User: A tyrosine on a strand of my target, an acetyltransferase family protein from Actinomycetes, meets both a strand and a helix of a 78-residue minibinder. How do the proteins fit together?

Target: MGAAPPHHHRVQPADPQQIATTREIYTSAYESSSERQIKFTIYAVDGTEPVPVGTAMLLLDLGLDVAEYTVSIGVPEARGRGVGSEATLLVLDYAFHVTGLECVYLTVLEPNVGAITAYERAGFRRQGVRRNSNKWLGSRVDEIHMDAVPAEFPGPSRVKEQFEADS

Starting binder: MKGKKVIIIPPYQFLFPGPGVVIVPYYYYDDDDDKPRLPPGAKVYYLDDDDDDDDEEIEEELQEYAKKIIREIIKKLQ

Advisor: That residue is Tyr43. The binder's second strand pairs with target Lys39, Thr41 and Tyr43, while its helix lies over Tyr43 and Pro50. All structures and binding changes here are a computational model's assessments of predicted interfaces, not measurements. Each candidate is compared with the parent, the best design so far.

User: What about D33E/I73L? Binder loop residue Asp33 grazes target Ser32, and Ile73 in the helix has no lasting contact.

Advisor: Computed binding goes up, making this the parent. Glu33 rests against target Ser32 and hydrogen-bonds to the Ser33 backbone, while Leu73 finds no steady partner. Glutamate's reach may help, but this candidate cannot separate the mutations.

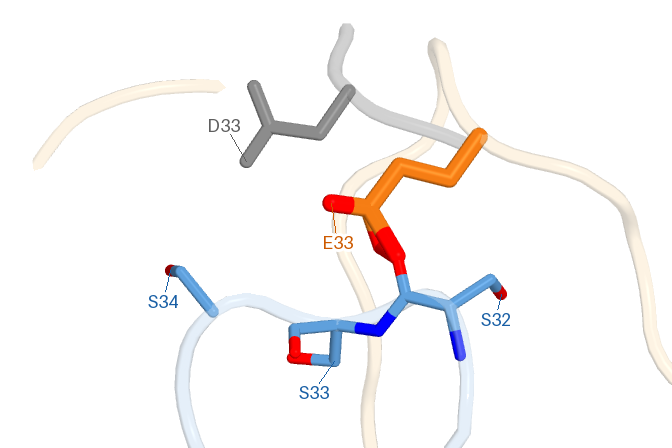
D33E by target Ser32 and Ser33, with the old side chain in gray overlaid on the new pose, the new one orange and target residues blue. Here and below, any dashes link polar atoms that lie close in one sampled model; a bond that most other predictions lack is treated as absent in the text.

User: And V24N/Y27I in the binder strand? Val24 pairs with target Thr41 and touches Tyr43, while Tyr27 meets target Tyr26, Tyr30 and Ile38.

Advisor: The pair is predicted to destabilize the complex severely. No reliable binding arrangement emerges, possibly because both mutations reduce nonpolar surface.

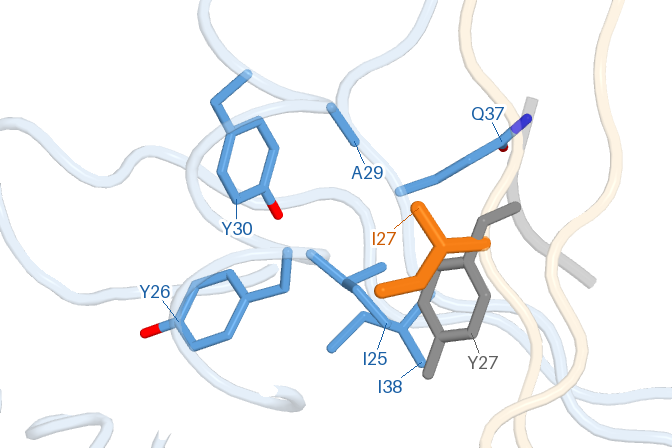
Y27I near target Tyr26, Tyr30 and Ile38.

User: What does E33D do, given Glu33's contacts with target Ser32 and Ser33?

Advisor: It is predicted to be neutral, so Glu33 stays. Aspartate loses those contacts, suggesting that they matter little and that Leu73 may account for the earlier gain.

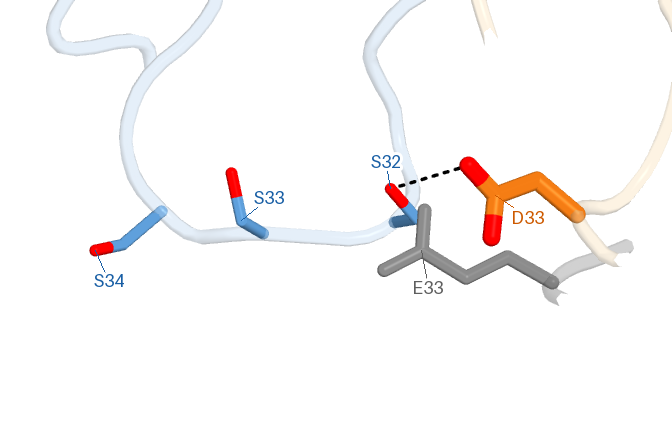
E33D beside target Ser32 and Ser33.

User: How about P36T, at a loop proline touching target Ser28?

Advisor: Computed binding holds level, and the parent stands. Threonine makes no steady contact, so that touch seems dispensable.

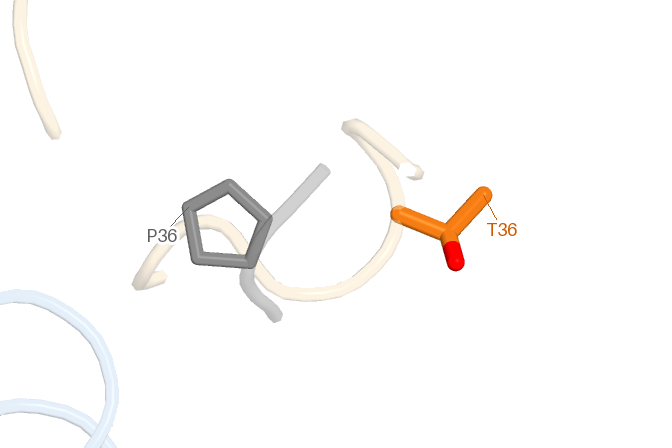
P36T, with the old binder overlaid on the new pose.

User: And P17K? This loop proline only brushes target Leu90 and Arg158.

Advisor: It is predicted to boost binding and is kept. Lys17 forms a backbone hydrogen bond with target Gln162. Binder Leu77 also reaches Gln162 and Arg37 forms a salt bridge with target Glu24, although binder Lys67 leaves Tyr43. Removing the rigid proline may let the loop settle differently.

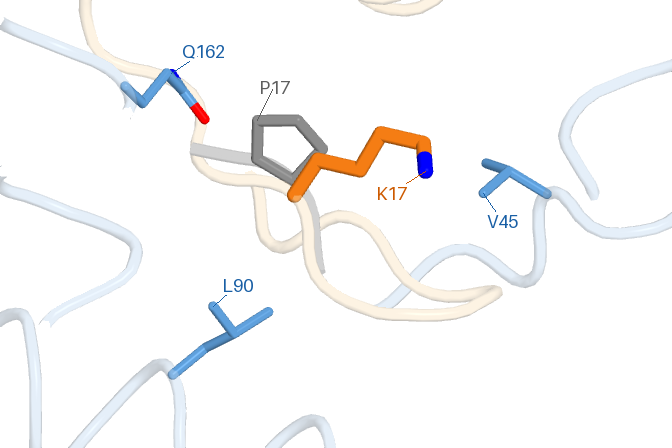
P17K with target Val45, Leu90 and Gln162.

User: What about R37T/P39S? In this loop, Arg37 bridges to target Glu24 and Pro39 lies against target Thr21 and Ile25.

Advisor: The predicted effect is negative. Neither new residue holds a contact, and binder Tyr27 loses target Ile25 and Tyr26. Looser packing on that target helix is a plausible cause, though neither mutation can be singled out.

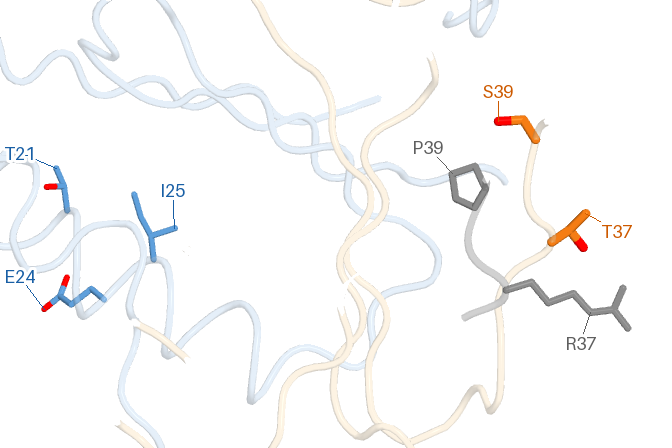
R37T/P39S near target Thr21, Glu24 and Ile25.

User: And V21I, where the strand valine sits against target Val83, Glu86 and Ala87?

Advisor: Computed binding goes down. Isoleucine also reaches target Ile42 and Leu90, but the binder shifts and its Lys17 loses the bond to Gln162. The pocket probably lacks room for another carbon.

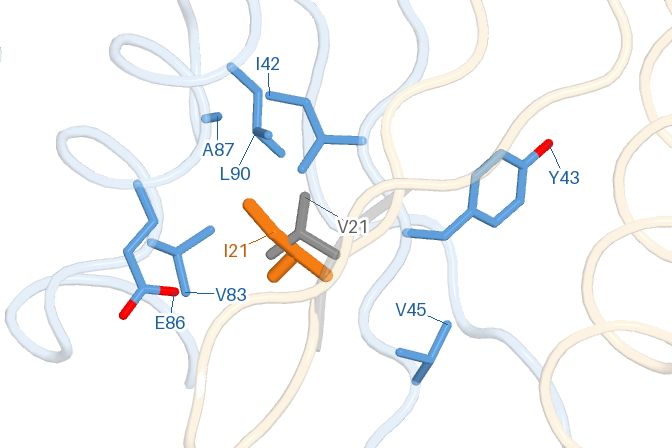
V21I among target Ile42, Val83, Ala87 and Leu90.

User: What of I23W/R71K? Strand residue Ile23 contacts target Phe40, Ala87, Leu90 and Val91. Helix residue Arg71 forms a salt bridge with target Glu49 and touches Pro50.

Advisor: This is predicted to be strongly deleterious, leaving no dependable pose. Tryptophan likely overfills the hydrophobic pocket, although the lysine may contribute.

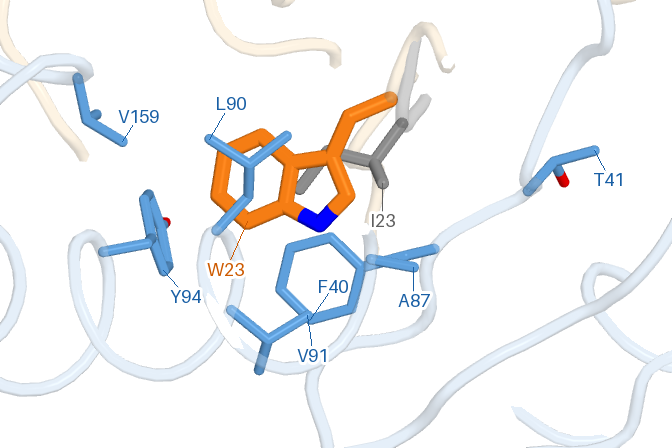
I23W amid target Phe40, Leu90 and Val91.

User: And V24F alone, at the valine contacting target Thr41 and Tyr43?

Advisor: It is predicted to diminish binding. Phe24 keeps the backbone bond to Thr41 but loses Tyr43. The binder moves, and its Phe16 leaves target Tyr94, Val159 and Phe163, suggesting that bulk here disturbs distant packing.

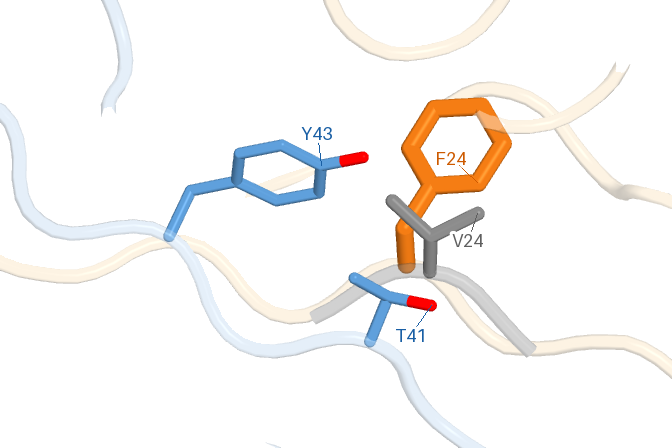
V24F beside target Thr41 and Tyr43.

User: What about V24E/Y26Q? That changes the same valine, plus binder Tyr26, which pairs with target Lys39 and touches Phe40.

Advisor: Computed binding goes down sharply, and the binder cannot be placed with confidence. Flexible polar side chains may support the paired strand poorly, but their separate effects are unknown.

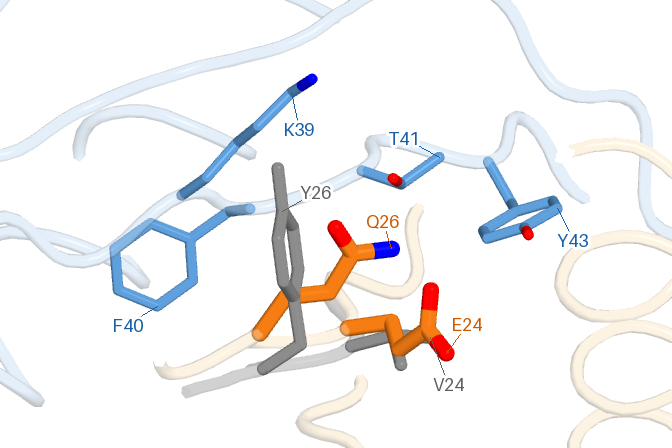
V24E/Y26Q along target Lys39, Phe40, Thr41 and Tyr43.

User: And I23E/R37N, changing the isoleucine by target Phe40 and the arginine bridging to target Glu24?

Advisor: The predicted effect is strongly negative, with no trustworthy pose. Burying a charge among hydrophobic residues is the likely problem, though it is not tested alone.

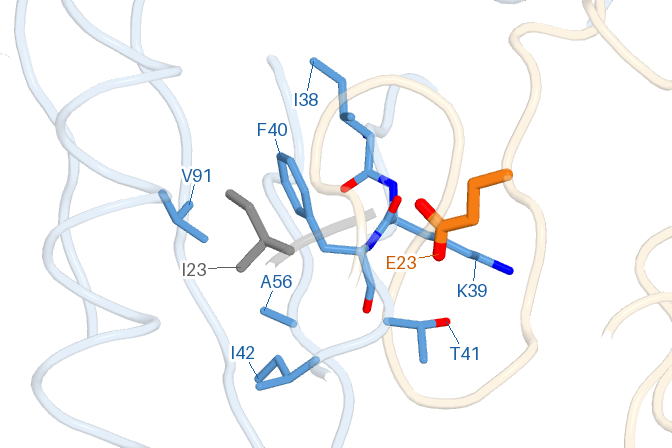
I23E overlaid on the parent's pose, near target Phe40, Ile42 and Val91.

User: How does I69L fare? This helix position has no steady target contact.

Advisor: It is predicted to be beneficial and joins the parent. Leu69 makes no steady contact either, while binder Lys67 regains target Tyr43. The helix may sit differently, but the contacts offer no direct explanation.

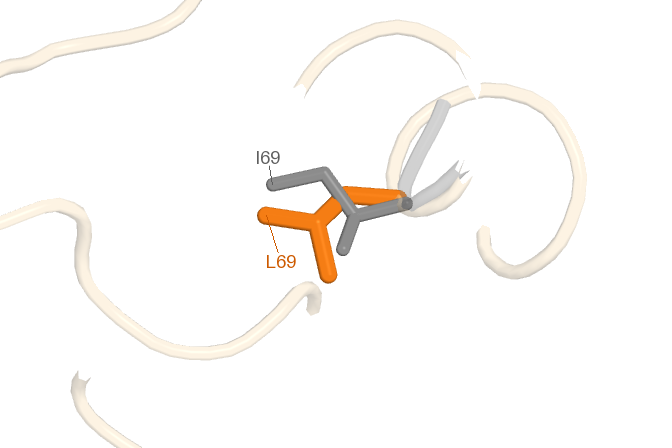
I69L in the binder.

User: And P19L, at a loop proline resting on target Glu86 and Arg158?

Advisor: It is predicted to diminish binding greatly. Leu19 trades that packing for a backbone hydrogen bond with Glu86, and binder Phe16 and Leu77 lose target Gln162. This proline probably holds the loop in shape.

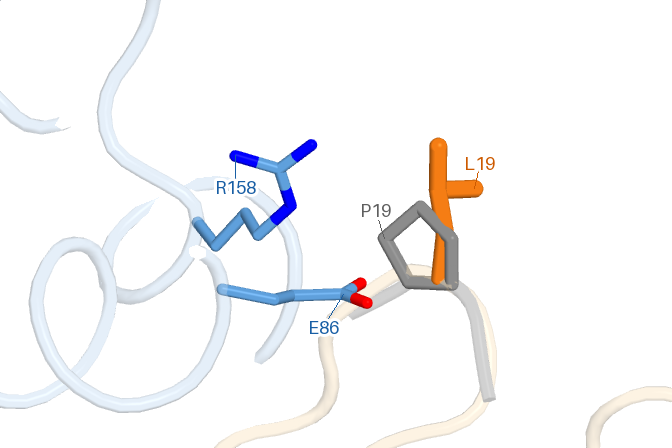
P19L with target Glu86 and Arg158.

User: What about G20N/L62I? Loop residue Gly20 bonds to the backbone of target Val45, and helix residue Leu62 has no lasting contact.

Advisor: The pair is predicted to stabilize the complex, and both carry forward. Asn20 keeps the Val45 bond and adds hydrogen bonds with target Glu86, as does the neighboring binder Val21 through a backbone bond. Ile62 still lacks a partner. The polar network is the likelier cause, although Asn20 is not tested alone.

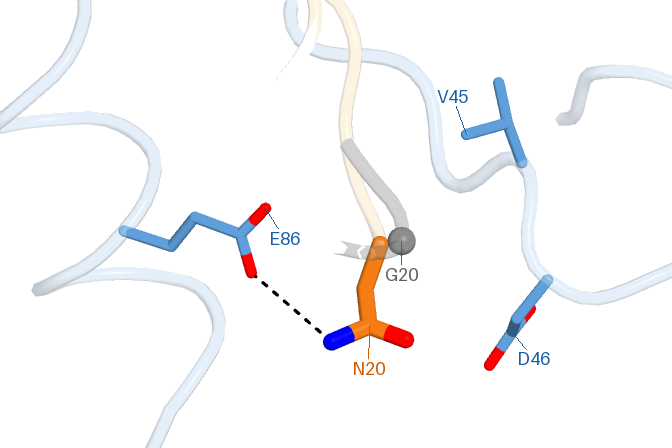
G20N near target Val45, Asp46 and Glu86.

User: And Q13D/L15F in that loop? Gln13 skims target Gln162, Phe163 and Asp166, while Leu15 has a backbone hydrogen bond with Gln162.

Advisor: Computed binding is essentially unchanged, so neither is kept. Phe15 retains the bond. Asp13 sits near the similarly charged Asp166, a repulsion perhaps offset by binder Lys76 forming a salt bridge there.

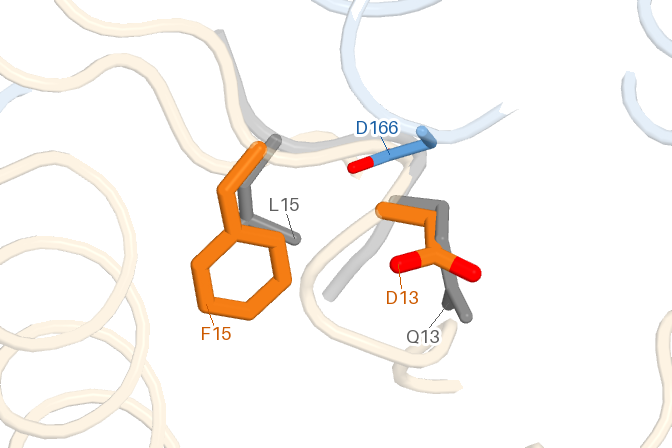
Q13D/L15F by target Asp166.

User: What does R37P do, at the arginine paired with target Glu24?

Advisor: It is predicted to be neutral, and Arg37 stays. Proline merely grazes target Ile25 and Ser28. The salt bridge thus looks expendable, hinting that losing Pro39 matters more in R37T/P39S.

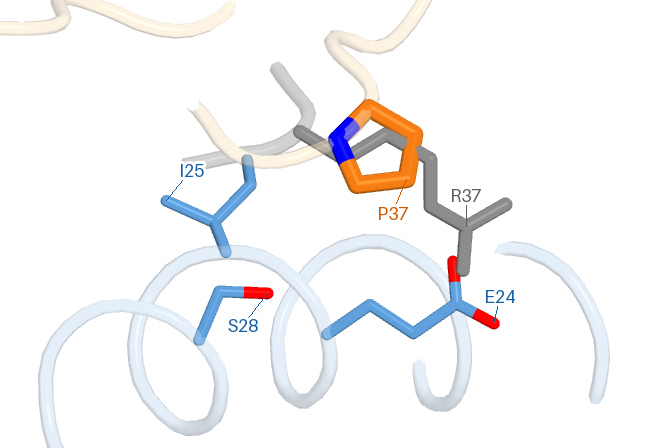
R37P near target Glu24, Ile25 and Ser28.

User: And Q63E, where the helix glutamine lightly touches target Tyr43 and Pro52?

Advisor: The predicted effect is negligible, leaving the parent in place. Glutamate touches both just as lightly, so the position is probably too peripheral for its charge to matter.

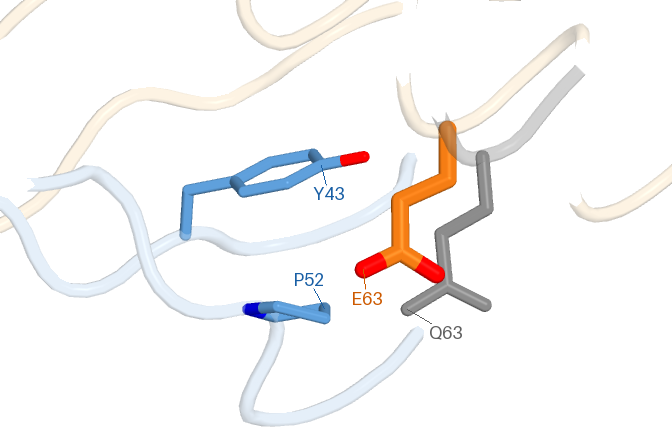
Q63E beside target Tyr43 and Pro52.

User: Which design is best overall, and what does this target want?

Advisor: The best carries P17K/G20N/D33E/L62I/I69L/I73L. Its computed binding is far above the start's, and its interface is confidently predicted.

Final binder: MKGKKVIIIPPYQFLFKGPNVVIVPYYYYDDDEDKPRLPPGAKVYYLDDDDDDDDEEIEEEIQEYAKKLIRELIKKLQ

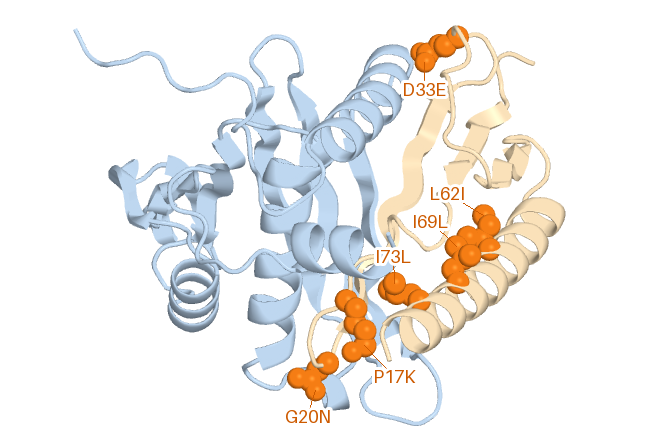
The final complex, with the target pale blue, the binder pale orange and mutated side chains as orange spheres.

The predictions favor a binder strand paired along target Lys39 to Tyr43, with compact hydrophobic side chains: Val21 by target Val83, Ile23 against Phe40, Leu90 and Val91, and Val24 on Tyr43. Binder Tyr26 and Tyr27 add aromatic packing, though neither is tested alone. From the binder helix, Ala66, Lys67 and Ile70 cover Tyr43, and Arg71 pairs with target Glu49.

In the binder loop before the strand, they favor aromatic Phe16 against target Tyr94 and Phe163, lysine over proline at 17, rigid Pro19, and probably Asn20 bonding to target Glu86. Binder positions 33, 36, 37 and 63 appear more tolerant. The predictions argue against enlarging 21 or 24 or putting leucine at 19, and, less certainly, against bulk or charge at 23, polar residues at 24 and losing Pro39.